Mutating a minibinder against a Portibacter lacus plug domain

The target was the TonB-dependent receptor plug domain-containing protein from Portibacter lacus.

Target sequence: MNPEPSVDLVGHLRKFSGVRINGQGRSAQVFIRSQNKGESKVAFFVDGKQMYSFADTYVLVSGTKLEYIEVLKDPGDVAFYGVRGSEGVINIKTR

Starting binder: MMTKEEIKESYKKKLLKERDKALEEARENGSGDEDEINQYYNERWRDFREELGLDSSEIIRIN

Here is the predicted structure of the unmutated complex.
């Protein structure tokens, strides 16, 4: 264990108990809830903007300071974001 | 008397209507920042869920 690890977006996301991650860096696949197979269905938002992909999200926030990350998995709460078929929402606020 | 879950659902519908109207006005005027509008309503929605004690989201604040 490194005493002073560089913490990127993937590193922050690993802190959430409801989040499972395969891989690392911009190529990582991020899952919420029991995603058994296939592609990630998580929707990402940065400062209110829905991102096209995790890779785009990763790149965008690499050069920014983050204020908070919020993970939503309750279907009623997720529905507020209007993301059909999503298994969850990761909402990111920058400074 | 409404249950907390019924109050939560009612408020969610109210916020969605307000947000959709604000977004429509921003598009028509070309002056509003849609991303800022979305973020404002996302935070109001979270704040309300927290106030009711019905928020199951996880949040990590980064220094």
């Amino acid at each position: 264990m490194n005493p002073e690890p560089s913490v990127d977006l993937v590193g922050h996301l690993r802190k959430f108990s409801g989040v499972r991650i395969n891989g690392q860096g911009r190529s990582a696949q991020v899952f919420i809830r029991s995603q058994n197979k296939g592609e990630s269905k998580v929707a990402f938002f940065v400062d209110g903007k829905q991102m096209y992909s995790f890779a785009d999200t990763y790149v965008l926030v690499s050069g920014t300071k983050l204020e908070y990350i919020e993970v939503l998995k309750d279907p009623g709460d997720v529905a507020f974001y209007g993301v059909r078929g999503s298994e969850g929402v990761i909402n990111i606020k920058t400074r | 008397m409404m249950t907390k879950e019924e109050i939560k659902e009612s408020y969610k519908k109210k916020l969605l209507k307000e947000r959709d109207k604000a977004l429509e006005e921003a598009r028509e005027n070309g002056s509003g920042d849609e991303d800022e509008i979305n973020q404002y309503y996302n935070e109001r929605w979270r704040d309300f869920r927290e106030e009711l004690g019905l928020d199951s989201s996880e949040i990590i604040r980064i220094n």

Every structure here was computed, and every statement about binding comes from a prediction of the interface rather than a measurement.

The first mutant combined R19Y, N38T and I59Y, and predicted binding was far weaker than for the starting design. The binder's first helix had used R19 to hydrogen-bond to the backbone of target F80. N38, on the second helix, had rested against target G48, and I59, on the strand, against target Y68 and E70. The mutant could not be placed reliably, so its contacts were unknown.

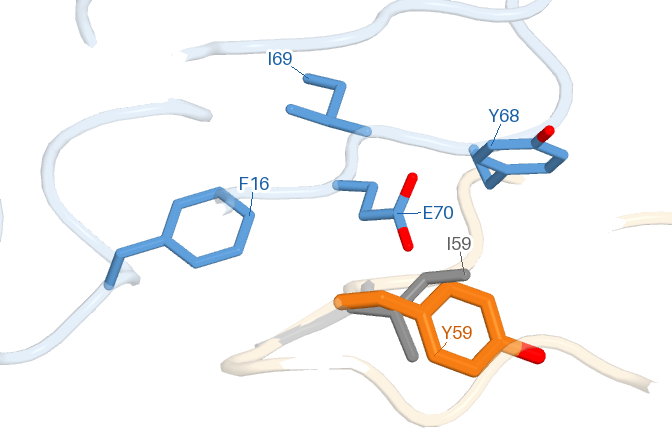
I59Y beside target Y68 and E70, with the old side chain gray, the new one orange and target residues blue. Only one of the repeated predictions is pictured each time, with dashes for its possible hydrogen bonds; the description keeps to bonds found in a majority of the models.

With E36H, R49F and E58R, the binder was much less likely to bind, by the model, and had no dependable pose. E36 had only grazed the target, but R49 had formed salt bridges with target E70 and D77, which phenylalanine cannot do. E58 had hydrogen-bonded to the target's S17–G18 loop, and arginine reversed its charge.

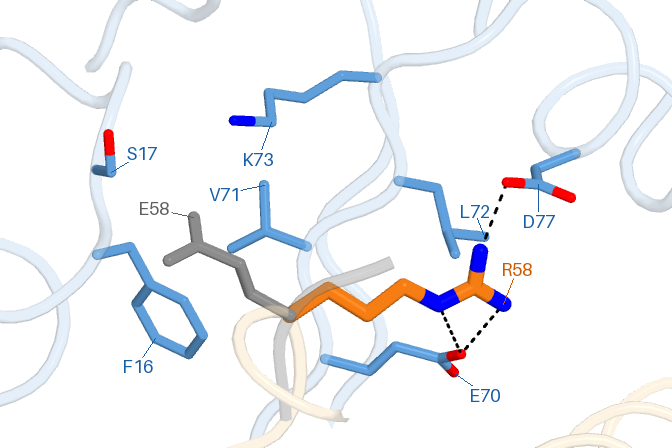
E58R with target F16, S17, V71 and K73.

Predicted affinity fell sharply for E58H with I62E. The model found no convincing placement. Besides altering E58, this mutant replaced an isoleucine nestled against target H12, L66 and I69. A carboxylate is costly to bury in such largely nonpolar surroundings, which may have contributed.

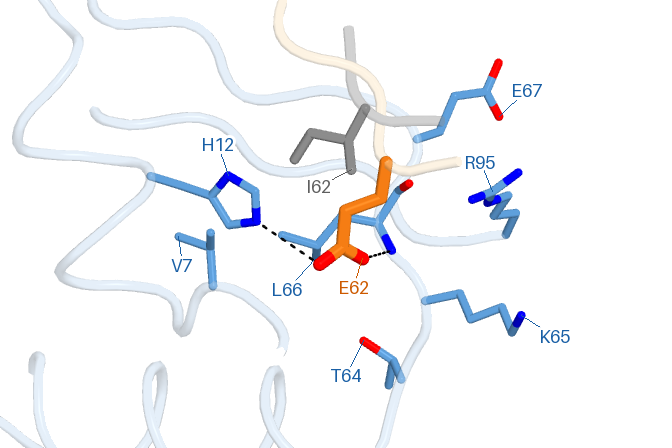
I62E near target H12, L66 and E67.

R46V, I59L and N63A together ranked far lower, with an uncertain pose. Binder R46 had hydrogen-bonded to target Y68 and formed a salt bridge with E70, both impossible for valine. I59L reshaped a side chain touching those same residues, while N63 had hardly reached the target.

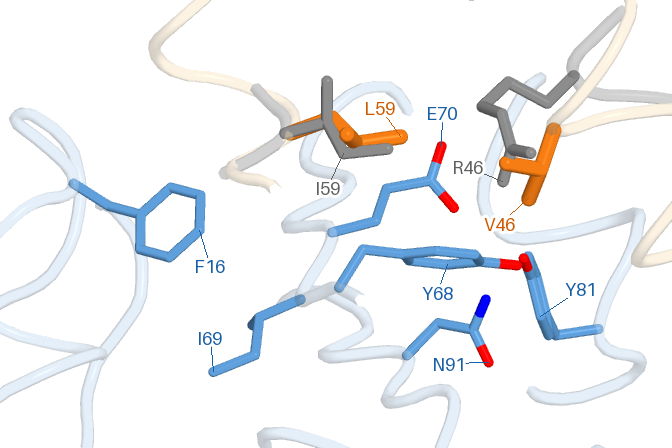
I59L and R46V around target Y68 and E70.

The next mutant carried I60P and R61Y, and the modelled interaction became far weaker. No reliable complex emerged. Binder I60 had lain against target K15 and F16 while pairing its backbone with I69. Proline lacks the amide hydrogen for such pairing and fits strands poorly, making it a likelier culprit than the change at R61, which had only brushed the target.

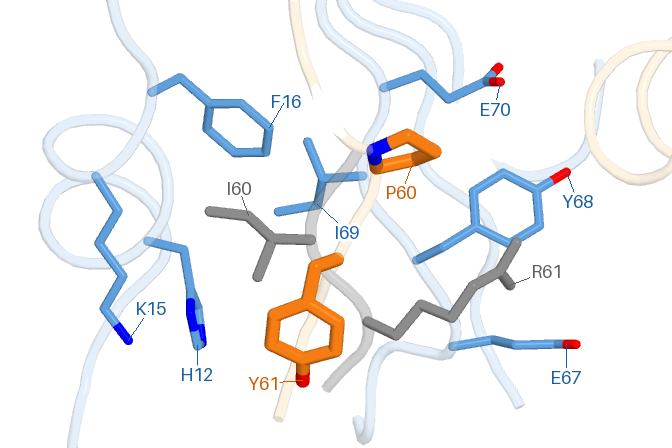
I60P and R61Y with target K15, F16, Y68 and I69.

For Q39N, W45I and I62D, predicted binding dropped steeply and the pose was again unresolved. Q39 had hydrogen-bonded to target Y68 and the G48 backbone, and asparagine shortened its reach. W45 had covered target D77 and F80 and hydrogen-bonded to the D77 backbone, which isoleucine's side chain cannot do. I62D put an acid into the nonpolar site by target L66 and I69.

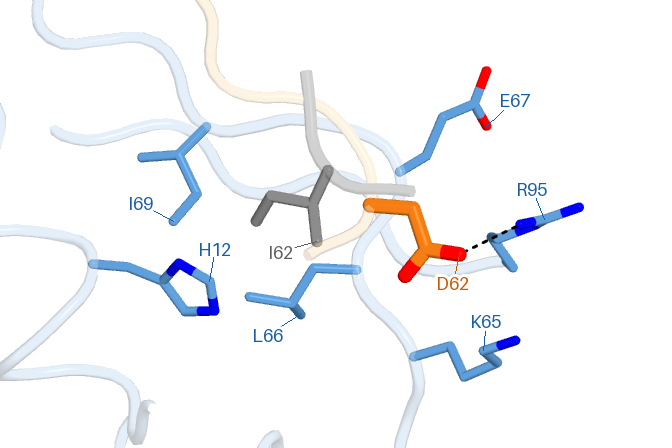
I62D beside target H12, L66 and I69.

L16I, Q39K and R46M came next, and predicted affinity rose. I16 touched target F80 as leucine had. K39 exchanged glutamine's hydrogen bonds for one to the backbone of target D47. M46 gave up arginine's polar contacts but lay across target Y68, N91, I92 and K93, and binder N42 gained contacts with target F45 and G48. The broader packing may have helped, though no mutation could be credited alone. This mutant became the current lead.

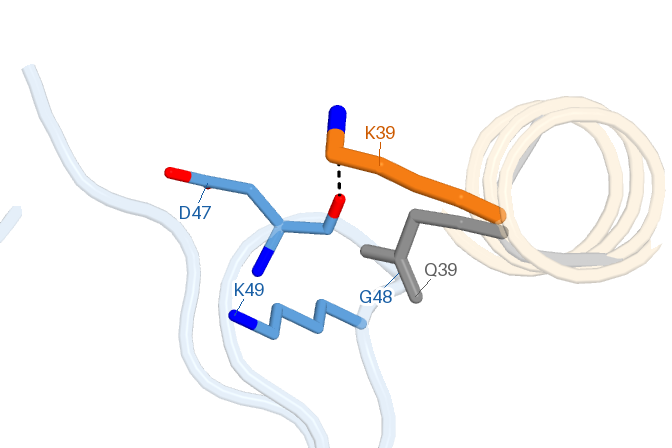
Q39K near target D47, G48 and K49, with the old binder laid onto the new pose.

Reverting with I16L while adding E58H and I59L made predicted binding much weaker than in the current lead. L16 still touched target F80, L59 still met Y68 and E70, and H58 kept the backbone pairing with V71 while reaching K73. Binder E50 now sat near the like-charged target E67, but these modest differences did not explain so large a drop.

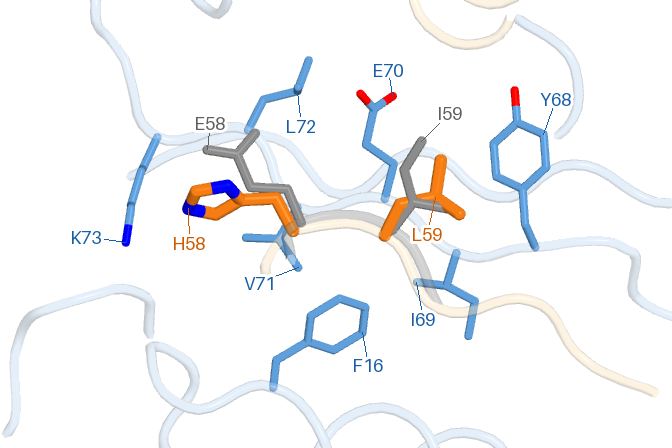
E58H and I59L along target Y68, E70, V71 and K73.

The N42I and I59F mutant ranked far below the current lead. I42 retained contact with target F45 and Y81 but lost asparagine's hydrogen bond to the G48 backbone, and binder K39 lost its bond to target D47. F59 touched the same target residues as isoleucine. New salt bridges from binder K12 and R61 to target D77 and E67 evidently did not compensate.

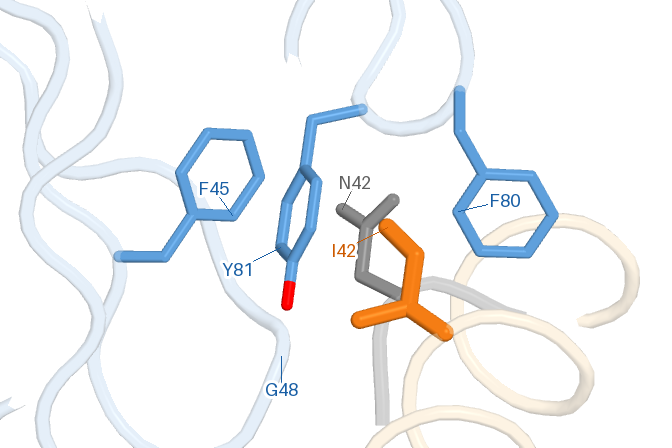
N42I among target F45, G48 and Y81.

L15M with R19M left the binder far less likely to bind, by the model, and without a trustworthy pose. Both positions had faced target F80, with L15 against the residue and R19 bonded to its backbone. Methionine is more flexible than leucine and cannot donate arginine's hydrogen bond, so the first helix may have lost its hold.

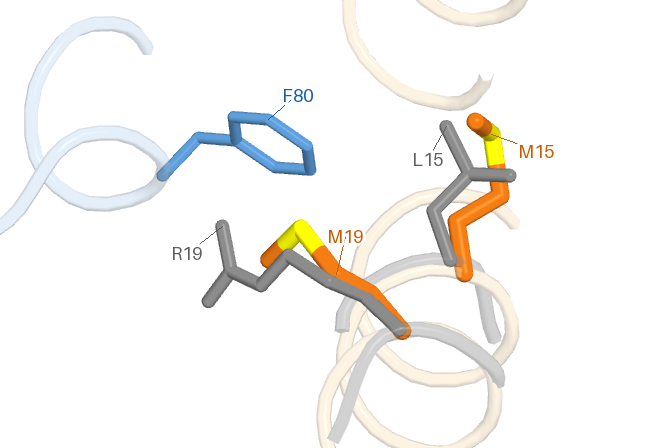
R19M and L15M near target F80, with the mutant laid onto the earlier design's pose.

When N42I and I59F were joined by D47K, predicted affinity again fell far below the current lead's. Binder D47 had formed a salt bridge with target K93, whereas the lysine, now of like charge, made no lasting contact. I42 touched target G48 but could not supply the hydrogen bond, and F59 stayed against Y68 and E70.

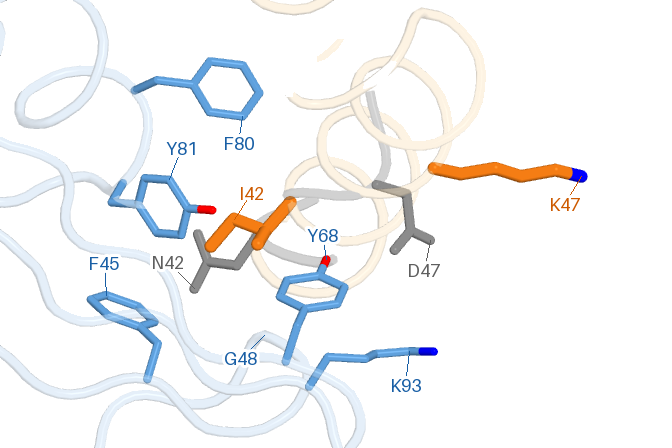
N42I and D47K with target F45, G48, Y81 and K93.

Pairing K39L with I59F weakened the modelled interaction greatly. L39 kept contact with target G48 but lost lysine's hydrogen bond to D47 and its contact with K49. F59 touched target Y68 but no longer E70. Binder N42, E43 and M46 also shed contacts, suggesting a poorer fit of the second helix.

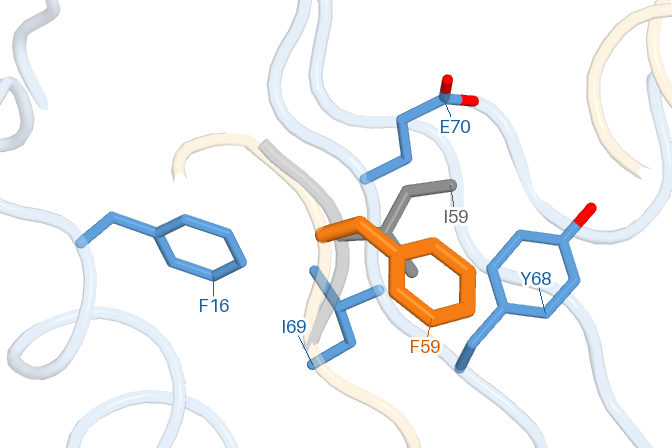
I59F beside target Y68 and E70.

M46R and E50V gave stronger predicted binding. The restored arginine hydrogen-bonded to target Y68 while still lying along N91 and K93. V50 touched Y68 as glutamate had, but removed a negative charge near the target's acidic E67 and E70. Binder S56 also gained a hydrogen bond to target D77. Better charge matching was a plausible reason, though the mutations were not separated. The current lead now carried I16, K39 and V50, with R46 restored.

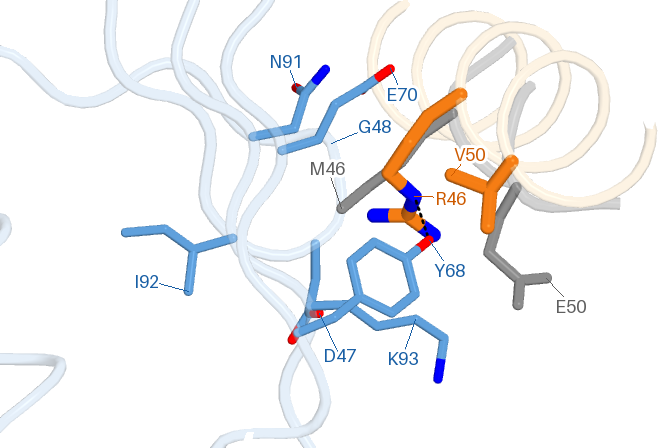
M46R and E50V around target Y68, E70, N91 and K93.

With I16T and R19A, the design ranked far lower and could not be positioned with confidence. Threonine offered target F80 a smaller, more polar partner, and alanine removed the hydrogen bond to its backbone. Tyrosine, methionine and alanine at binder position 19 had now all accompanied large predicted losses, though never as lone mutations.

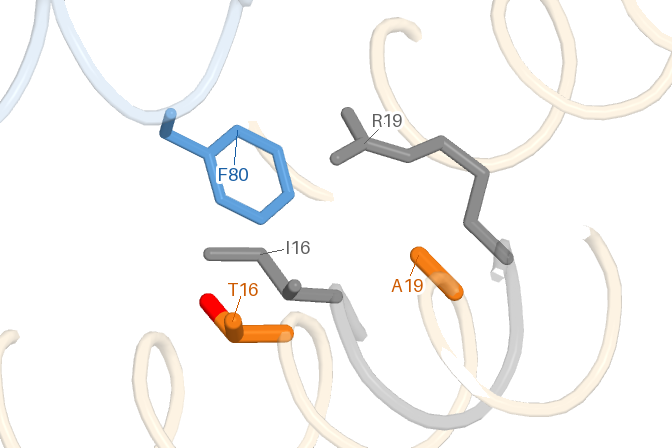
I16T and R19A beside target F80.

Predicted affinity fell heavily for N38I with R49T. N38 had only skimmed target G48, and isoleucine found no steady partner. R49 had formed a salt bridge with target E70 and lain against L72 and D77, all of which the short threonine lost. Binder D55 now sat near the like-charged E70, suggesting that arginine had also offset repulsion there.

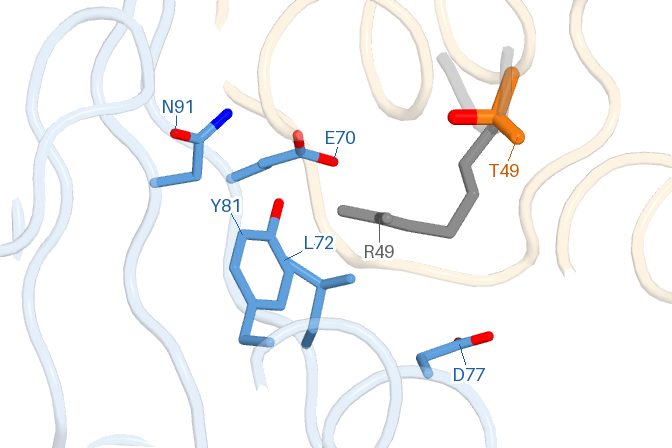
R49T facing target E70, L72 and D77.

R49N and S57Y likewise made binding much less likely, by the model. N49 held no stable contact, whereas Y57 preserved serine's hydrogen bond to target E70 and its contact with L72. Binder K39 also lost its hold on target D47 and G48. Losing the long, positive side chain at 49 seemed the likeliest cause, consistent with the phenylalanine and threonine mutants.

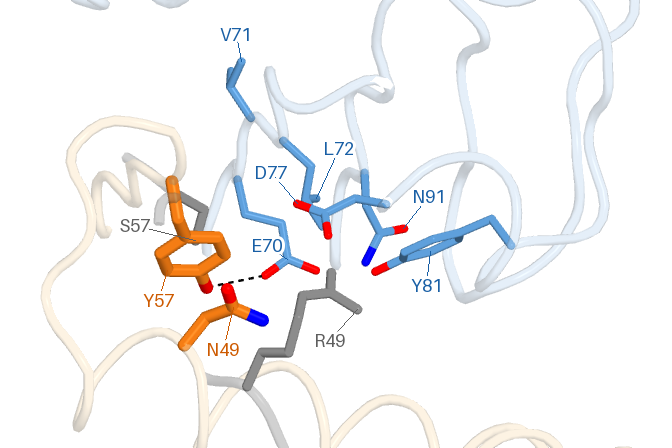
S57Y and R49N near target E70, L72 and D77.

K39L and I59F were then tried on the current lead, and the modelled interaction became stronger. L39 rested against target D47 without lysine's hydrogen bond, and F59 covered both Y68 and E70. Binder N38 took over from N42 in hydrogen-bonding to the target G48 backbone, and D35 regained contact with target K49. The same pair had ranked far lower alongside M46 and E50, so its effect depended on one or both of those positions, perhaps through the seating of the second helix. Both mutations were kept.

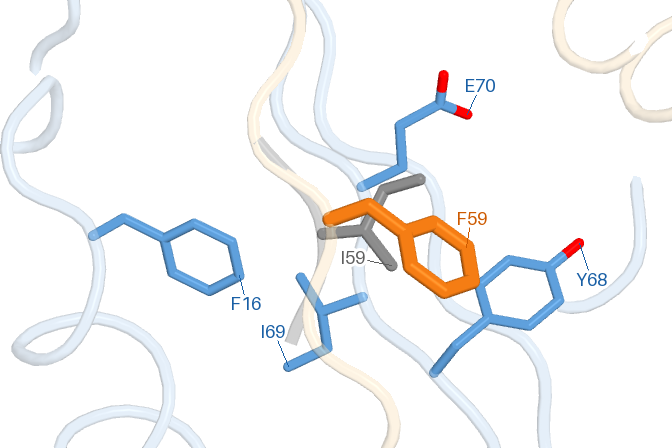
I59F against target Y68 and E70.

That mutant was the best design overall. It differed from the start by L16I, Q39L, E50V and I59F, ranked far higher, and had a confidently predicted interface.

Final binder: MMTKEEIKESYKKKLIKERDKALEEARENGSGDEDEINLYYNERWRDFRVELGLDSSEFIRIN

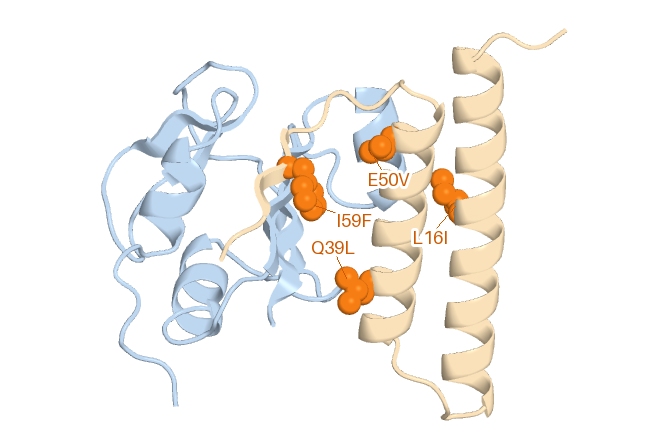
The final complex, with the target pale blue, the binder pale orange and side chains that differ from the start as orange spheres.

For this target, the predictions favor a binder strand whose backbone at 58, 60 and 62 pairs with target V71, I69 and E67. They favor glutamate at 58 by the target's S17 loop, isoleucine at 60 against K15 and F16, and isoleucine at 62 against H12, L66 and I69. Target F80 is best surrounded by binder L15, an aliphatic residue at 16 and W45, with R19 bonding to its backbone. The acidic target residues E70 and D77 suit positive partners, above all binder R49, supported by K8 and R46. Beside target Y68, the preferred combination was R46, V50 and F59, with L39 against target D47 and asparagines at 38 and 42 available to the G48 backbone.

The predictions argue against proline in the strand, acids at 62, arginine or histidine at 58, isoleucine at 42, and replacing R19 or R49. Since mutations always came in groups, these preferences are inferences, and L39 with F59 was favored only once R46 and V50 were in place.